# Fitting a nanobody to a UPF0149 family protein

A lone tryptophan sits among methionines, prolines and a tyrosine on our target, a UPF0149 family protein from Pseudoalteromonas. The binding site runs from this cluster through a polar loop to a helix bearing leucines and glutamates.

Target sequence: MSPTKIRNNVIKLSELSTKQPNYYFIQGYLMGLGALPQMLPPSEWQPDLFGDINLQKESELKYLESLMALYNQSMDKVIQNELKMPAKCSLSKQDYRDSLKPNMPLPSYCKGVLQALKNINKRMLDAGQSRLLIT

Starting nanobody: QVQLQESGGGLVQPGGSLRLSCAASGFIFNILAMRWYRQAPGEEREFVAFILSINGRTNYADSVKGRFTISRDNGKNTLYLQMNSLKPEDTAVYFCVALSWGLGDSWGQGTQVTVSS

Modelled complex:
Amino acid sequence: MSPTKIRNNVIKLSELSTKQPNYYFIQGYLMGLGALPQMLPPSEWQPDLFGDINLQKESELKYLESLMALYNQSMDKVIQNELKMPAKCSLSKQDYRDSLKPNMPLPSYCKGVLQALKNINKRMLDAGQSRLLIT
Amino acid sequence: QVQLQESGGGLVQPGGSLRLSCAASGFIFNILAMRWYRQAPGEEREFVAFILSINGRTNYADSVKGRFTISRDNGKNTLYLQMNSLKPEDTAVYFCVALSWGLGDSWGQGTQVTVSS
């Protein structure tokens, strides 16, 4: 599956979701999930990233397959220590203020990373509390 | 490594009902969606219905809307298709299909449904 097809399908998945994150937010979020050494199950991060997802056609199941491919690409980059931002998240030399406006690639990517880290931290805290309650 | 086994097919008169079951086994915890497809003799496989694992949302082919209901047993590995108001055009082999994270599609062997007087 081509990189362009993956991107377009993930954008369409987002359009069918309640949170409708933009593509750069999604990229940052998936990279941020790499802060954990073991895979977080999709049920623990998909609602945090997308909210509710309303697929309306059988043909739209390919959007979930494309998200899976993007997740794997993101984890491969983490494993290979390729933690650089996507090229489109670069600041413009001519006017960096346009690059920092809301919904632009760099701010969206950074917000995505932060949201993933919030989810991870919340789950680590909850696991600690559950352990105390069991003992 | 998901294995799927359909059951509940058979011969039924027009207007009758059947309930198909699909038992899933193996590495089932990463199933994202489950579906029913059907194939009549000499035709291509046709989508019937799907159910998403994460939120239980369903969707149906136009030809079966209002007559068929897909459902999944909570906490169990069984998919169902309740088929009501059956027509001769519903005669086909019905397949259960699971979309799994990392594995893609896994197909069952199929179960025959025949609607005839």

All structures and binding effects here are computed, and none has been tested experimentally. Numbering is sequential along each chain, not an antibody scheme. Each mutant is compared with its parent, the best design so far.

## The tryptophan cluster and its surroundings

The first mutation, W101Q, replaces a CDR3 tryptophan that rests against target Met39, Pro42, Trp45, Met68 and Tyr71. It has a neutral influence on predicted binding, and the parent stays. Glutamine keeps those neighbors and hydrogen bonds to target Trp45 and the Leu40 backbone, perhaps offsetting the loss of the large ring.

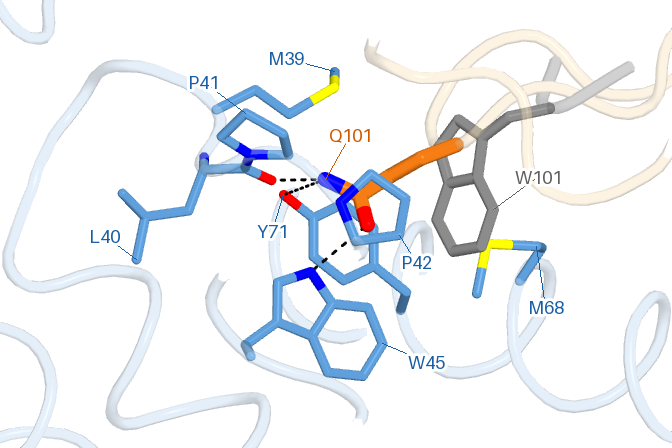
W101Q beside target Leu40, Trp45, Met68 and Tyr71, with the old side chain gray, the new one orange and target residues blue. Here and below, any dashes link polar atoms that lie close in one sampled model; the discussion ignores those that don't recur across predictions.

F29D changes a CDR1 phenylalanine with no lasting target contact. Incorporating it is not expected to alter affinity, and it is set aside. The aspartate finds no steady partner either.

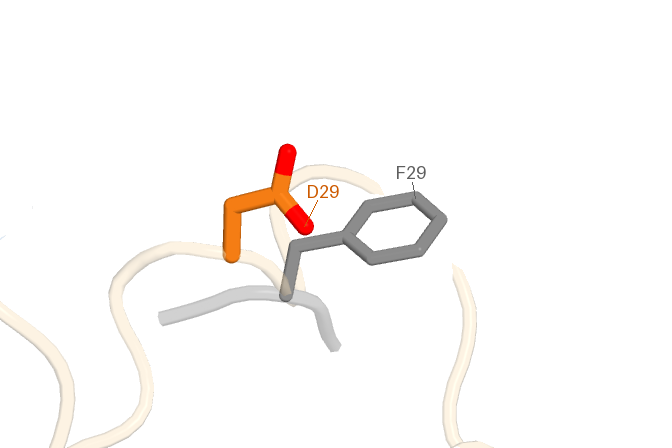
F29D, with no target residue close enough to draw.

The next mutant pairs W101Q, at the tryptophan cluster, with L52M, whose CDR2 leucine touches target Leu55. The pair is predicted to make a better binder and becomes the parent. Binder Met52 reaches target Leu64 as well as Leu55, Gln101 lies against target Pro42, Met68 and Tyr71, and binder Ile54 picks up target Pro42 and Ser43. Since W101Q alone is neutral, methionine's longer reach plausibly matters, though it may need the glutamine alongside.

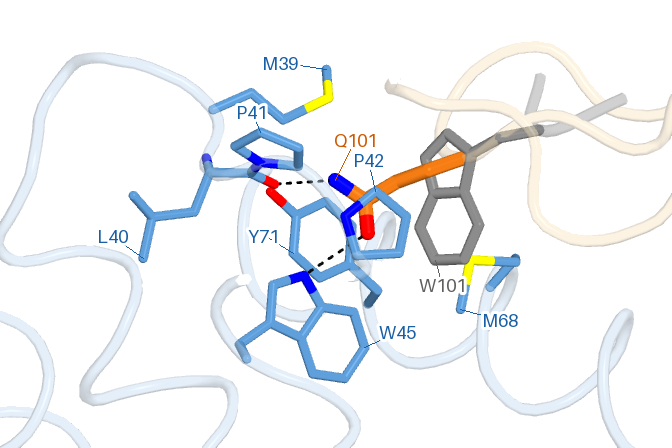
W101Q in the double mutant, near target Pro42, Trp45, Met68 and Tyr71.

## CDR1 and CDR3 around the leucine helix

A33P replaces a CDR1 alanine that only grazes target Leu61. Predicted binding heads sharply downward, and the mutation is dropped. The mutant cannot be placed reliably on the target. Proline restricts the backbone and removes an amide hydrogen, so it may distort the loop.

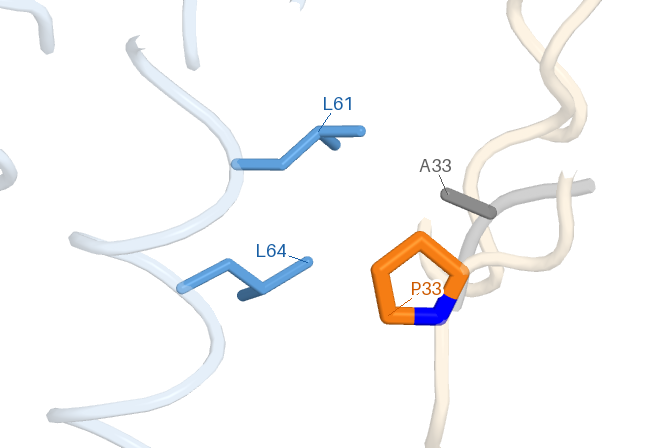
A33P near target Leu61 and Leu64.

L103Q alters a CDR3 leucine that has no consistent partner on the target. It favors binding in the model and is carried forward. The glutamine has no such partner either, so contacts do not explain the gain.

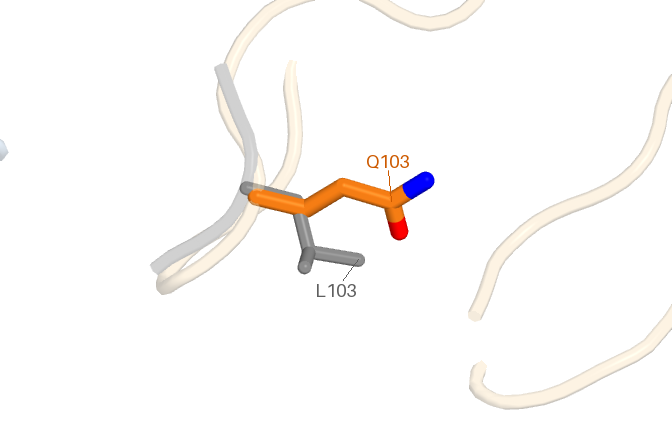
L103Q, with no target residue within drawing range.

## The polar loop and the acidic side chains

F29P and R57V arrive together. Binder Phe29 now brushes target Pro41 and Pro42, while Arg57 in CDR2 forms a salt bridge with target Asp52 and a hydrogen bond with Asn54. Incorporating both is expected to reduce affinity greatly, so the parent stands. Pro29 still skims the same prolines, but Val57 only grazes target Leu55, and binder Asn55 loses its hydrogen bond to Asp52. Losing this polar network is a likely cause, although the proline may contribute.

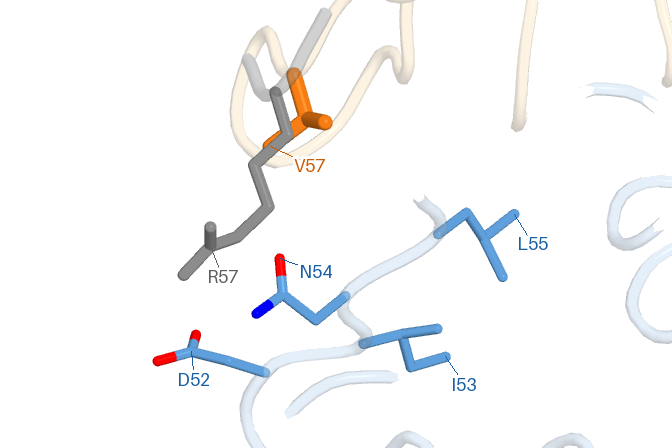
R57V beside target Asp52, Ile53, Asn54 and Leu55.

R35K swaps a CDR1 arginine lying against target Leu61. It is predicted to leave the nanobody a poorer binder and is not kept. Lysine retains that contact and even adds a salt bridge to target Glu65, so the contacts offer no clear explanation. A new charge pair does not guarantee a gain.

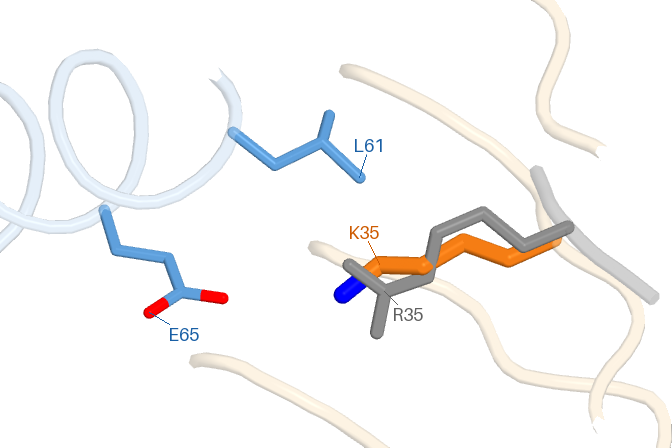
R35K with target Leu61 and Glu65.

N59R lengthens a CDR2 residue that sits against target Gln56. Predicted binding moves in neither direction, and the parent remains. Arginine keeps the contact and hydrogen bonds to target Asn54 and the backbones of Leu55 and Gln56. The cost of ordering a flexible side chain and stripping away its water may cancel the benefit.

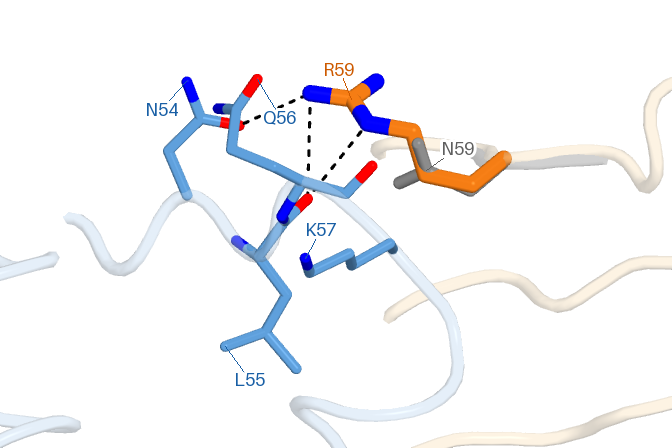
N59R alongside target Asn54, Leu55, Gln56 and Lys57.

R57E reverses the charge facing target Asp52, while its companion D105M removes a CDR3 negative charge near target Glu65. Together they strongly disfavor predicted binding and are discarded. No dependable bound arrangement emerges. Repulsion between binder Glu57 and target Asp52 is a reasonable suspect, but the effect of D105M cannot be separated out.

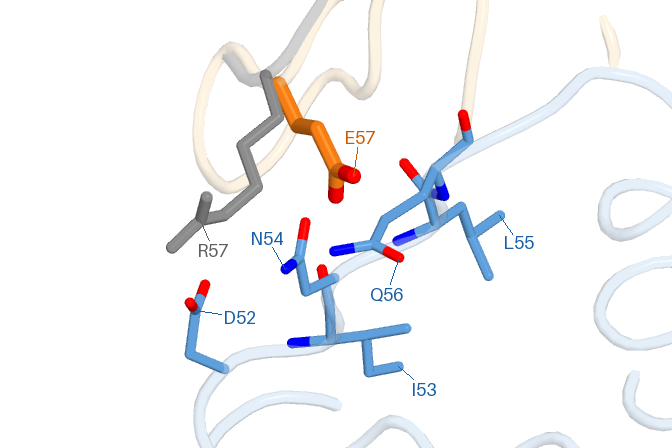
R57E laid onto the parent's pose, near target Asp52, Asn54 and Gln56.

N55Y and R57Y replace both binder residues that hold target Asp52, with Asn55 also bonding to the target's Ile53 backbone. Incorporating the tyrosines is predicted to reduce affinity, and neither is retained. Both lie against the target loop, Tyr55 hydrogen bonding to its Gly51 backbone and Tyr57 to Asp52. However, the salt bridge is gone and binder Met52 loses target Leu64, suggesting that the rings do not repay what they displace.

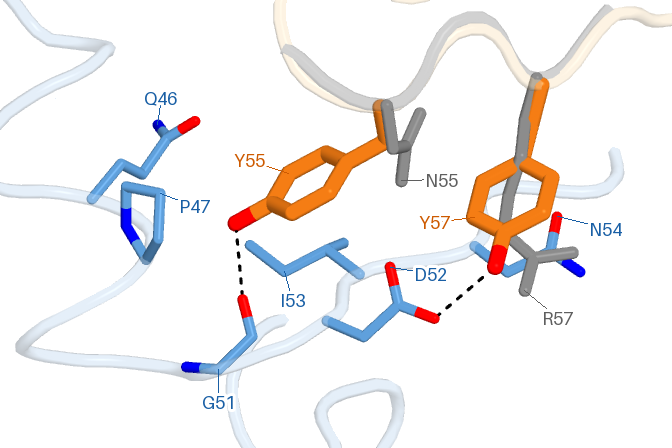
N55Y and R57Y near target Gly51, Asp52, Ile53 and Asn54.

## The helix face and the proline pair

L99M changes a CDR3 leucine nestled against target Leu64 and Glu65. The nanobody is predicted to bind about as well as its parent, so leucine stays. Methionine keeps both contacts and extends to target Leu61, apparently doing much the same hydrophobic job.

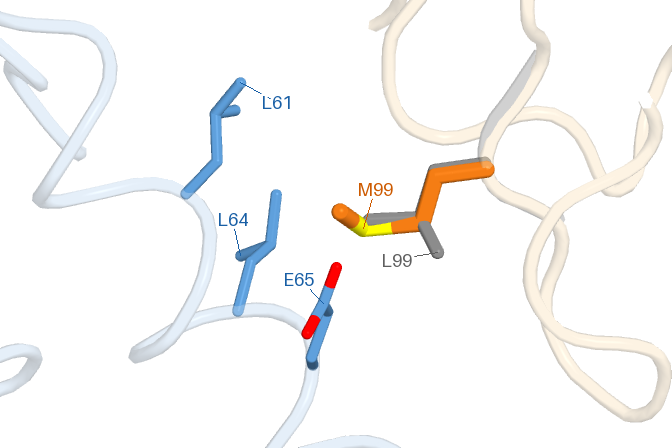
L99M against target Leu61, Leu64 and Glu65.

F29D returns, now in a parent whose Phe29 lightly touches target Pro41 and Pro42. The predicted direction for binding is upward, and this mutant becomes the parent. Asp29 settles against target Pro41. The same mutation was neutral and made no steady contact in the starting design, so the intervening changes may have positioned CDR1 to use it.

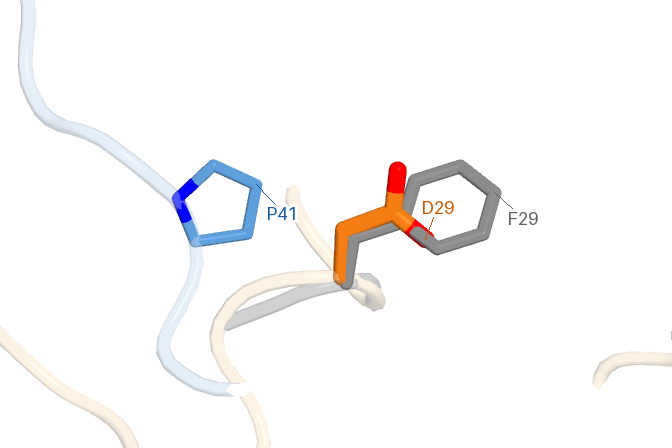
F29D next to target Pro41.

## CDR2 along the target's loop backbone

N59R is tried in this parent, where binder Asn59 hydrogen bonds to the target's Gln56 backbone. Its modeled influence on binding is neutral, and it is left out. Arginine makes the same bonds as before and binder Tyr37 gains packing against target Glu58, but binder Arg57 loses its hydrogen bond to target Asn54. This looks like an even trade.

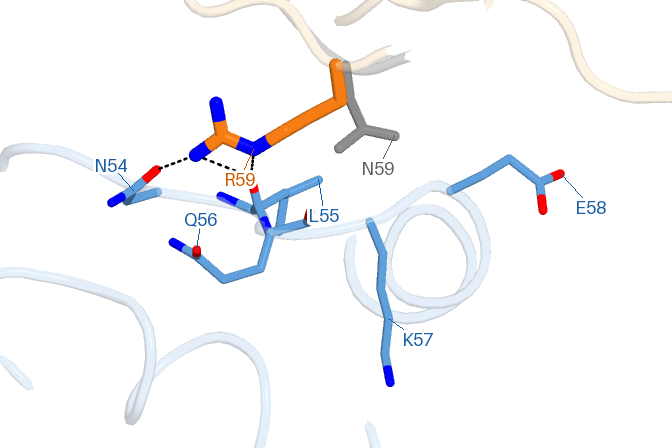
N59R beside the target stretch from Asn54 to Glu58.

N59T puts a short, branched side chain at that same backbone contact. It is not expected to alter affinity, so asparagine remains. Threonine bonds to the target's Leu55 backbone and touches Gln56, with the same gain at binder Tyr37 and loss at Arg57. The loop seems to accept several polar partners here.

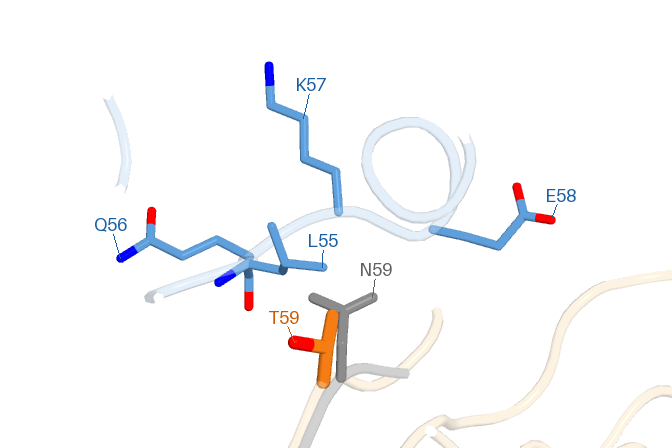
N59T near target Leu55, Gln56, Lys57 and Glu58.

S53A removes the hydroxyl from a CDR2 serine with no persistent target contact. Predicted binding is essentially unchanged, and the parent is retained. Alanine also stays clear of the target. Binder Arg57 again loses its hydrogen bond to target Asn54, which suggests that this bond is dispensable.

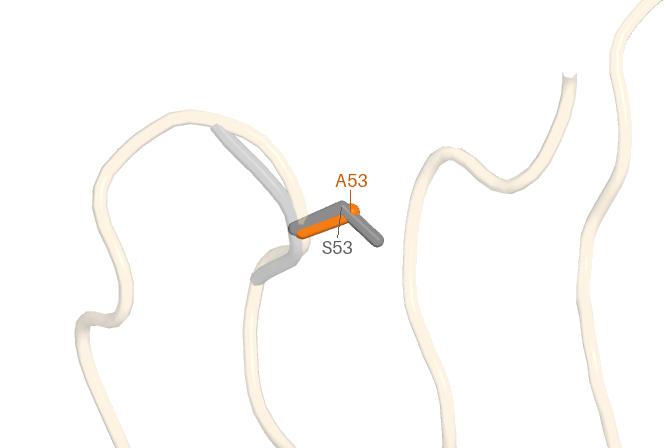
S53A, with no target residue near enough to show.

## CDR3 across the hydrophobic surface

L99K puts a positive charge where the binder's leucine meets target Leu64 and Glu65. Predicted binding goes steeply downward, and the mutation is rejected. The model finds no trustworthy placement for this mutant. Although Glu65 offers an opposite charge, burying lysine beside Leu64 probably costs too much, a penalty that leucine and methionine avoid.

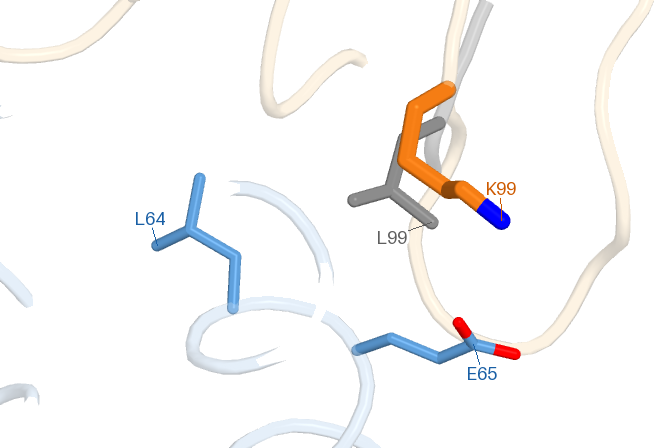
L99K near target Leu64 and Glu65.

Q101L replaces a binder glutamine that, in this parent, contacts the tryptophan cluster and hydrogen bonds to target Trp45 and the Leu40 backbone. It disfavors modeled binding, so glutamine stays. Leucine touches target Pro42, Met68 and Tyr71 but loses Met39, Trp45 and the hydrogen bonds, while binder Ile54 loses target Pro42 and Ser43. Leucine may fall short because it offers neither tryptophan's broad surface nor glutamine's polar tip.

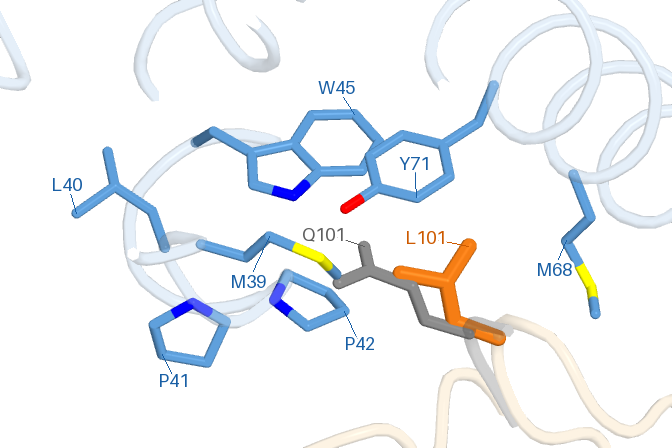
Q101L among target Met39, Leu40, Pro42, Trp45, Met68 and Tyr71.

## What this target wants

The best design carries F29D, L52M, W101Q and L103Q. It has a confidently modeled interface and is predicted to bind far better than the start.

Final sequence: QVQLQESGGGLVQPGGSLRLSCAASGFIDNILAMRWYRQAPGEEREFVAFIMSINGRTNYADSVKGRFTISRDNGKNTLYLQMNSLKPEDTAVYFCVALSQGQGDSWGQGTQVTVSS

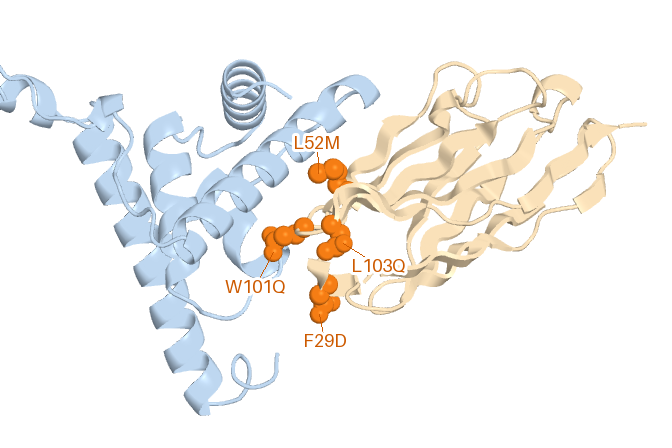
The final complex, with the target pale blue, the binder pale orange and side chains that differ from the start as orange spheres.

At the cluster around target Trp45, the predictions favor glutamine over leucine at binder position 101, with tryptophan matching glutamine in the starting design. Nearby, aspartate at 29 helps against target Pro41 once the other retained mutations are present. The target's leucines suit hydrophobic partners: methionine at binder position 52, tested only alongside Gln101, and leucine or methionine at 99. Binder Tyr37, Phe47 and Phe50 meet target Glu58, but were never varied.

At the polar loop, the predictions favor keeping binder Asn55 and Arg57 on target Asp52, while position 59 accepts asparagine, arginine or threonine. They also prefer arginine to lysine at binder position 35 and glutamine to leucine at 103, for reasons the contacts leave open. They argue against proline at 33, lysine at 99 and combinations that give up the salt bridge to target Asp52.